# Designing a nanobody against an acylphosphatase-2-like protein

The target is an acylphosphatase-2-like protein from Bilateria: MATGGKAESKTSVDFEVFGKVQGVFFRKNTQKTALSHGIVGWVKNTSQGTVQGQCQGTESKMKIMKEWLSKVGSKKSRIDNCDFKNERNIQSFEYRSFKITH

The starting nanobody, numbered sequentially along its chain: AVQLQASGGGFVQPGGSLRLSCAASGFSFSIYSMGWFRQAPGKEREFVSYIYYLEDDTYYADSVKGRFTISRDNSKNTVYLQMNSLRAEDTATYYCAKYRTPRDYSSQSSIDYWGQGTQVTVSS

Folding the sequences together gives this model.
Amino acid sequence: MATGGKAESKTSVDFEVFGKVQGVFFRKNTQKTALSHGIVGWVKNTSQGTVQGQCQGTESKMKIMKEWLSKVGSKKSRIDNCDFKNERNIQSFEYRSFKITH
Amino acid sequence: AVQLQASGGGFVQPGGSLRLSCAASGFSFSIYSMGWFRQAPGKEREFVSYIYYLEDDTYYADSVKGRFTISRDNSKNTVYLQMNSLRAEDTATYYCAKYRTPRDYSSQSSIDYWGQGTQVTVSS
């Protein structure tokens, strides 16, 4: 096999979004935005009224996705804060798609 | 830096057509809503059209509905306004706008960056 190929780093991050983020199609729009940018992972509502999940993608696409989660959101949402945790490089994606979970 | 460069304005007779373009740079275009506003002399800047970043979700001011079509090309970081059946009351400076959030699409308070505008003059 050839060696020395260069590929963009893959990263993983956990997130939690605070604000008016439940009942406003936030999870559905997270999924759509993730899929359109080649991001895999999952998203769910919490009992605390937040939205949390995990995103995995190439470094450049993850920068875009993190910007969406922290600044843009769905049309009827209000983002007060977004926490990112456990940001790390990964060798391969751990998910095949981006799913809404419960 | 964010830049919004609108073009395609000009002088046109009533019933004519123009196509405006707005080339965007300095931000992640593919996740922001975009719009067009216009301002005639002596009037306040008013909403014209809005496009969500997931393309098929568009809105129009009642005065332009059915005559104007907003579109975008994320591969070119460009938003367009096709203006048909132009009327004298469409005469204005047209501004491309970047939305901070996708909500409150008709409000100027939802805009965080404005282009410099392009003049459209409809006169016989």

All structures and binding effects described here are computed predictions rather than measurements.

## CDR1 and the contacts around target Lys75

Binder Ser28 hydrogen-bonds to target Glu67, and binder Pro102 rests against target Lys75. Does S28T with P102V improve binding? No, predicted binding is about the same, and neither edit is kept. Thr28 retains the bond and adds contact with target Ile64, while Val102 takes over the proline's contact.

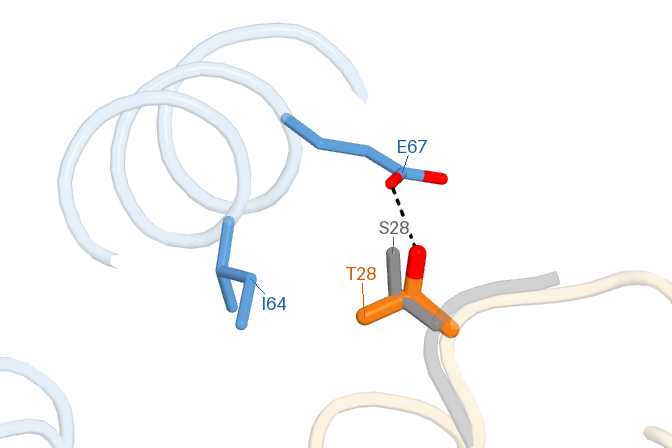
S28T beside target Ile64 and Glu67, with the old side chain gray, the new one orange and target residues blue. The close-ups each come from a single predicted structure, whose polar contacts are dashed; the text goes by what most predictions agree on, which may be fewer bonds.

Binder Ser30 hydrogen-bonds to target His37, and binder Arg103 grazes target Lys75 to Ser77. In which direction do S30T and R103I, together with S28D, push binding? Sharply downward, in the prediction. No reliable pose emerges, though Asp28 may repel the serine's former partner, target Glu67.

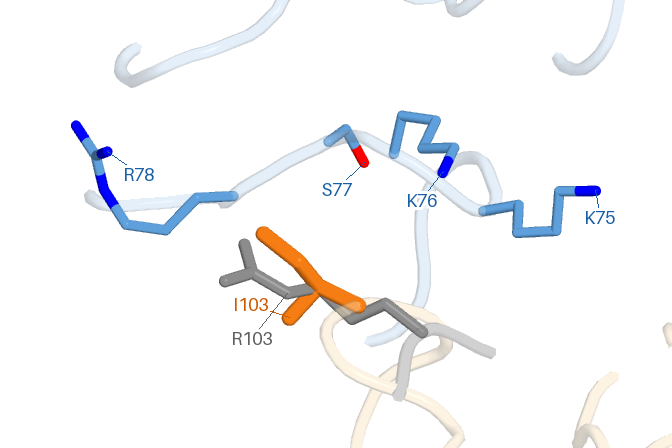
R103I beside target Lys75, Lys76, Ser77 and Arg78.

If you tried S30Y and P102Q, changing the partners of target His37 and Lys75, what would you anticipate? A large predicted decline, with no trustworthy pose. Tyrosine may be too bulky for the serine's place, but either edit could be responsible.

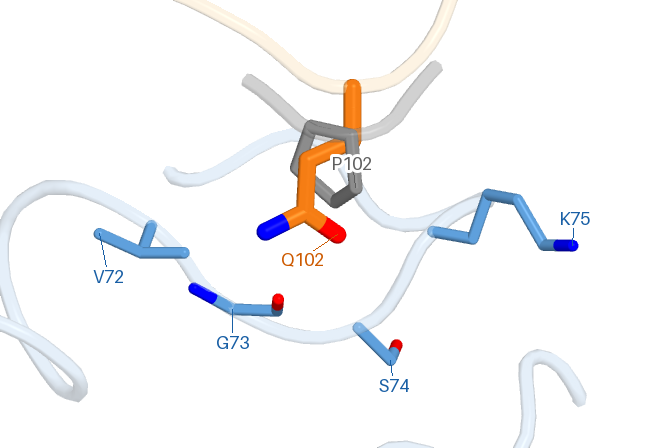
P102Q beside target Val72, Gly73, Ser74 and Lys75.

S28Y replaces the serine bonded to target Glu67, and D57E lengthens a CDR2 side chain salt-bridged to target Lys75. Is this variant an improvement? Yes, a large predicted one, and it becomes the best design so far. Tyr28 lies against target Lys63, Ile64 and Glu67, and Glu57 keeps the bridge. The ring plausibly covers helix surface that serine cannot reach.

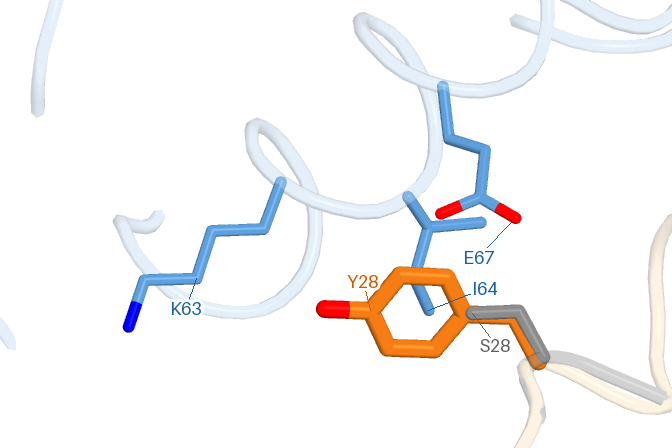
S28Y beside target Lys63, Ile64 and Glu67.

Which way does binding move when Y28T alone takes that ring off the target helix? Downward, by prediction, so Tyr28 stays. Threonine touches target Ile64 and hydrogen-bonds to Glu67 but misses Lys63, suggesting that broad packing is worth more here than the bond.

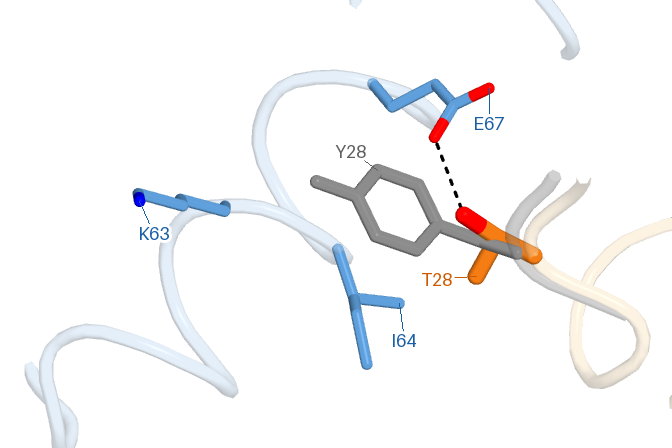
Y28T beside target Lys63, Ile64 and Glu67.

## CDR3 and the aromatic side chains of CDR1 and CDR2

What would you expect from P102W, which swaps the proline against target Lys75 for a large aromatic group? Essentially no predicted change, and the proline stays. Trp102 finds no lasting contact. Binder Thr101 now meets target Val72, while binder Arg103 settles against target Lys75 and Lys76 but loses its bond to the Ser77 backbone. These shifts may cancel out.

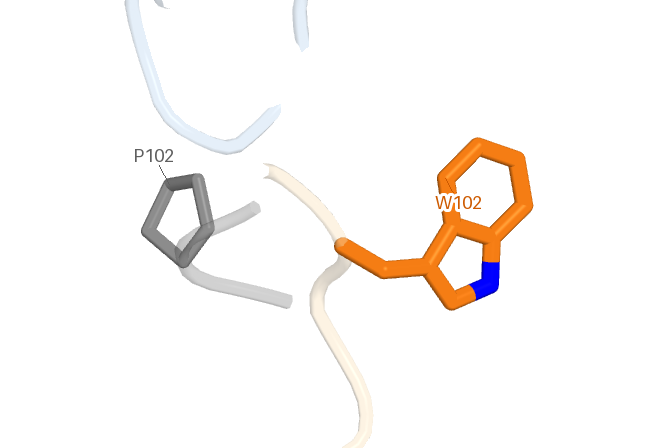
P102W, with the old binder laid onto the new pose and no target residue near enough to draw.

Binder Tyr32 hydrogen-bonds to target Glu67 and leans on Val72, whereas binder Arg100 has no stable target partner. Does Y32T with R100L improve binding? No, the prediction is a large regression. Neither new residue holds on to the target, and binder Tyr53 loses its bond to target Thr33 while gaining contact with Val72. Threonine probably lacks the reach needed, although Arg100 could matter indirectly.

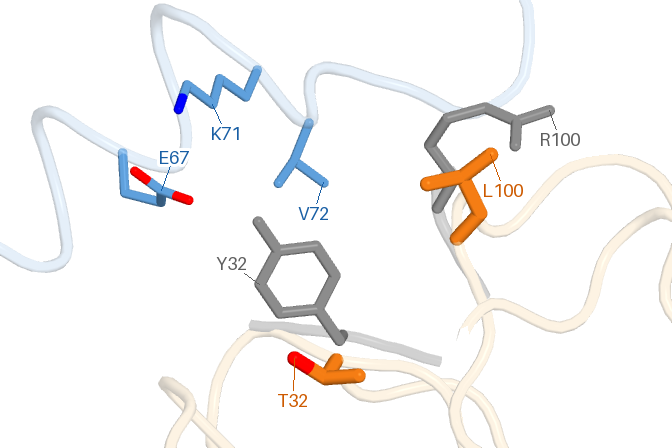
Y32T and R100L with target Glu67, Lys71 and Val72.

Binder Ile31 nestles against target Ile64, Glu67 and Trp68. Binder Tyr52 hydrogen-bonds to target Asn29 and touches Lys75, and binder Glu55 forms a salt bridge with target Lys32. Where do I31W, Y52R and E55D send binding? Far downward, in the model, with no dependable pose. Tryptophan may crowd the helix, and arginine may be repelled by the target's lysines, but the trial cannot separate the edits.

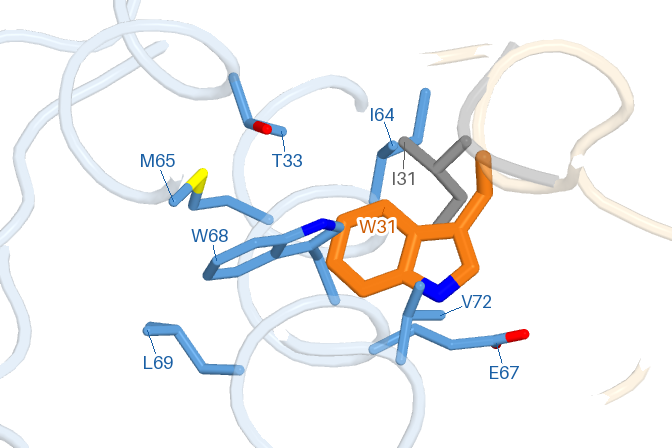
I31W laid onto the earlier design's pose, among target residues including Thr33, Ile64, Glu67 and Trp68.

Suppose Y28P removes the ring lying along target Lys63, Ile64 and Glu67, while P102R replaces the proline on target Lys75. What would you anticipate? A predicted decline. Pro28 reaches only target Ile64 and Glu67, Arg102 makes no persistent contact, and binder Arg103 loses its bond to the target's Ser77 backbone. Reduced packing is a likely contributor.

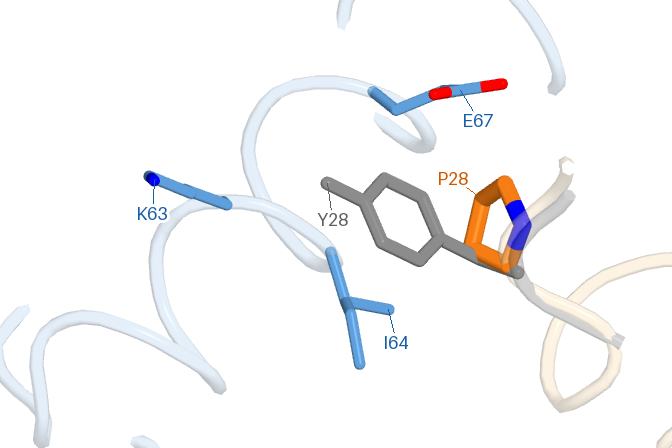
Y28P beside target Lys63, Ile64 and Glu67.

Binder Thr101 only brushes target Lys71 and Val72. Does T101G, paired with Y28T on the helix-facing tyrosine, make an improvement? No, a large computed regression. Thr28 again touches target Ile64 and bonds to Glu67, and Gly101 has no regular partner. The drop exceeds that of Y28T alone, so glycine seems to add a cost here, perhaps by loosening CDR3.

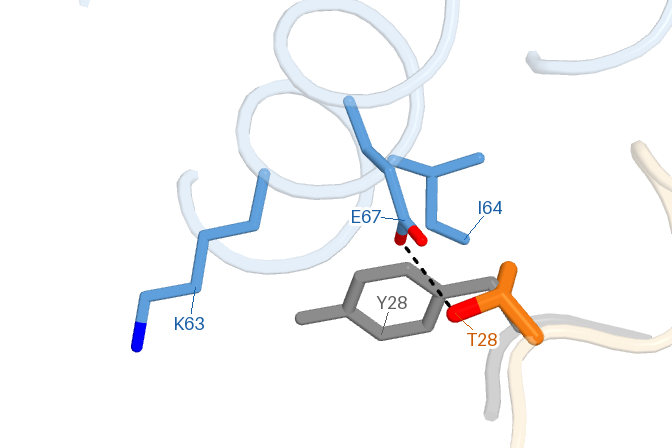
Y28T with target Lys63, Ile64 and Glu67.

In which direction does Y52S push binding, given that it removes the binder tyrosine touching target Asn29 and Lys75? Upward, by prediction, making this the best design so far. Ser52 itself has no steady partner, but binder Asp56 gains a salt bridge to target Lys32, and binder Arg103 bonds to the target's Lys76 backbone. The smaller residue may let the neighboring loops settle more favorably.

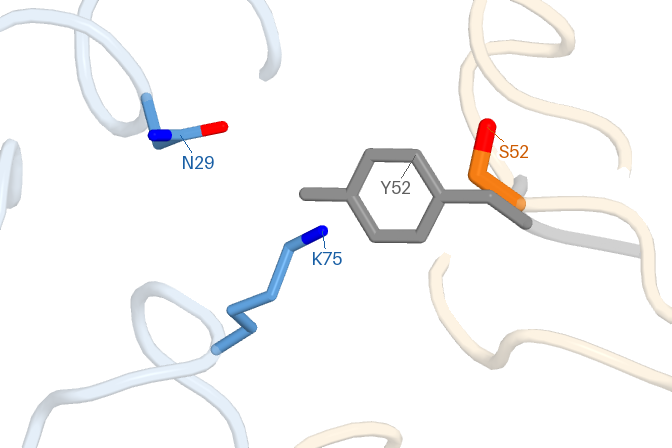
Y52S beside target Asn29 and Lys75.

## CDR3 and CDR1 along the target's helix and adjoining loop

Binder Thr101 now skims target Lys75, while binder Ile111 has no consistent target contact. What would you expect from T101G with I111V? A modelled decline, so neither is kept. Neither new residue engages the target, and binder Arg103 loses its bond to the target's Lys76 backbone, possibly because CDR3 changes shape.

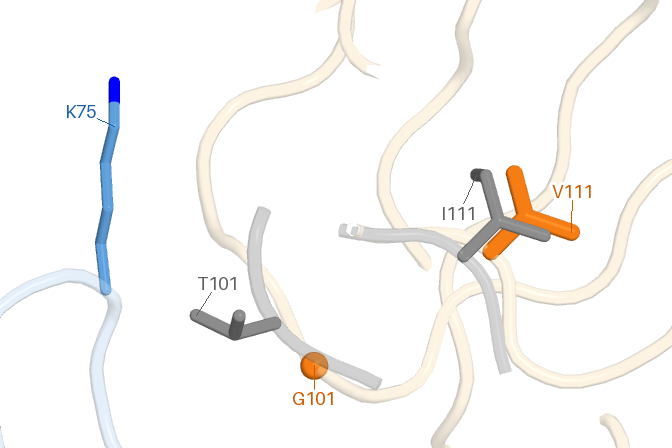
T101G and I111V with target Lys75.

Does Q108A, which trims a CDR3 glutamine with no stable hold on the target, improve binding? No, predicted binding is neither better nor worse, and the edit is set aside. Alanine is equally uninvolved, as might be expected away from the interface.

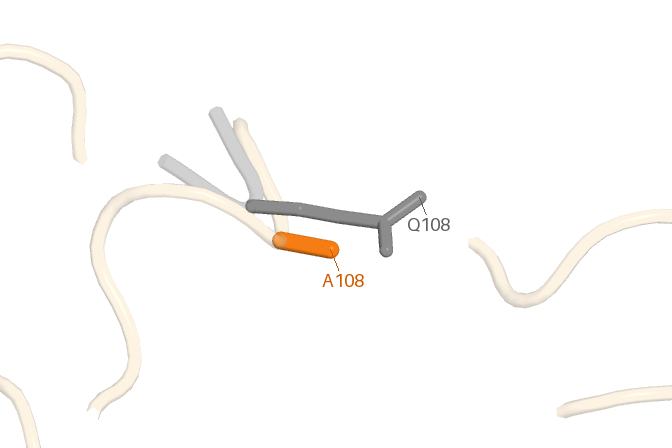
Q108A, with no target residue near enough to draw.

Which way do Y28T and P102V move binding, by replacing the tyrosine on the target helix and the proline on target Lys75? Downward, in the prediction. Val102 preserves the lysine contact, while Thr28 meets target Ile64 and bonds to Glu67 but gives up Lys63. The result resembles Y28T alone, which points to the missing ring.

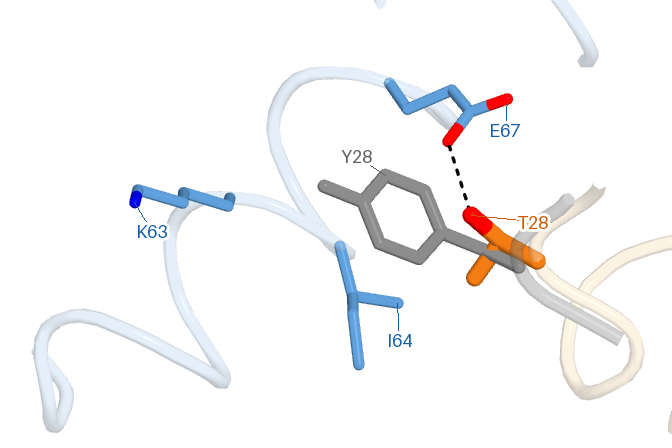
Y28T next to target Lys63, Ile64 and Glu67.

Binder Ser33 and Gln108 lack steady target partners, and Thr101 lightly touches target Lys75. If you combined S33D, T101G and Q108A, what would you anticipate? A predicted improvement, and all three edits join the best design so far. Asp33 just reaches target Lys75, Gly101 skims target Lys71, Val72, Ser74 and Lys75, and Ala108 stays uninvolved.

Binder Arg103 now lies against target Lys75, pairs with it backbone to backbone, and bonds to the Gly73 backbone instead of that of Lys76. Binder Tyr53 and Pro102 lose their packing against target Trp68 and Lys75, respectively. Since T101G accompanies declines in earlier trials, context seems to matter: glycine may let CDR3 refit once an acidic residue sits near the lysine, though no trial isolates this.

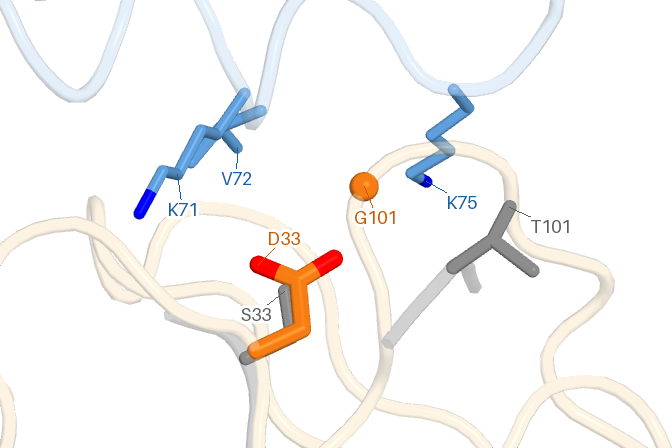
T101G and S33D with target Lys71, Val72 and Lys75.

Y28S removes the ring from target Lys63, Ile64 and Glu67, and G101S adds a side chain where glycine skirts the helix end and loop. Is the pair an improvement? No, a predicted regression, and it is not kept. Ser28 only hydrogen-bonds to target Glu67. Ser101 touches target Val72 and bonds to its backbone, and binder Tyr53 regains packing with target Trp68, but these gains apparently cannot offset the lost ring.

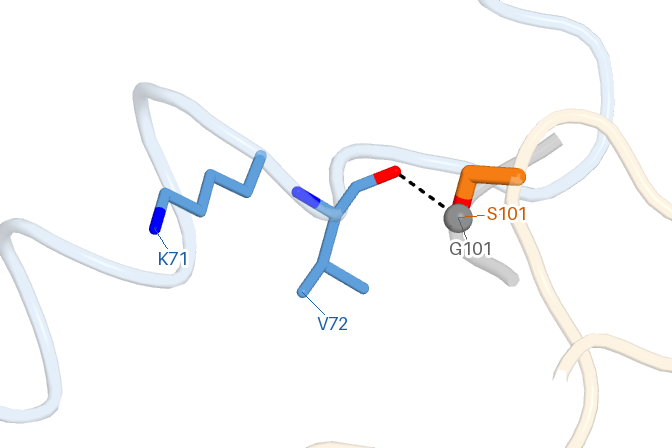
G101S beside target Lys71 and Val72.

## The whole interface

The best design overall carries S28Y, S33D, Y52S, D57E, T101G and Q108A, and is predicted to bind far better than the start, with a confidently modelled interface.

Its sequence: AVQLQASGGGFVQPGGSLRLSCAASGFYFSIYDMGWFRQAPGKEREFVSYISYLEDETYYADSVKGRFTISRDNSKNTVYLQMNSLRAEDTATYYCAKYRGPRDYSSASSIDYWGQGTQVTVSS

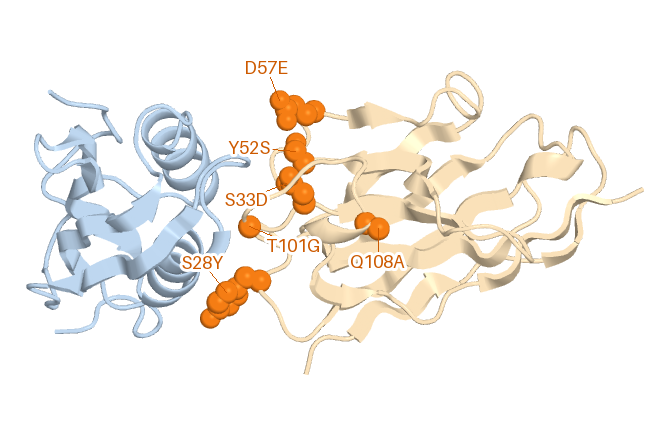
The final complex, with the target pale blue, the binder pale orange and side chains that differ from the start as orange spheres.

Against the target's helices, the predictions favor broad packing supported by hydrogen bonds. Binder Tyr28 covers target Lys63, Ile64 and Glu67, and binder Ile31 supplies a medium-sized hydrophobic group beside target Trp68. Hydroxyl-bearing binder residues provide the bonds: Ser30 to target His37, Tyr32 to target Glu67, and Tyr53 to target Thr33 and Trp68.

Around the target's lysines, they favor acidic partners: binder Asp56 for Lys32, which binder Leu54 also touches, and binder Glu57 for Lys75, which also bonds to binder Tyr50. They prefer a small serine to tyrosine at binder position 52, and a CDR3 that lets Arg103 reach the target loop's backbone.

The predictions argue against shrinking binder Tyr28 and, less certainly because the edits come in groups, against replacing Ser30, Ile31, Tyr32 or Arg103. Binder positions 102 and 108 show little to gain, and Gly101 is favored only in the company of Asp33 and Ala108.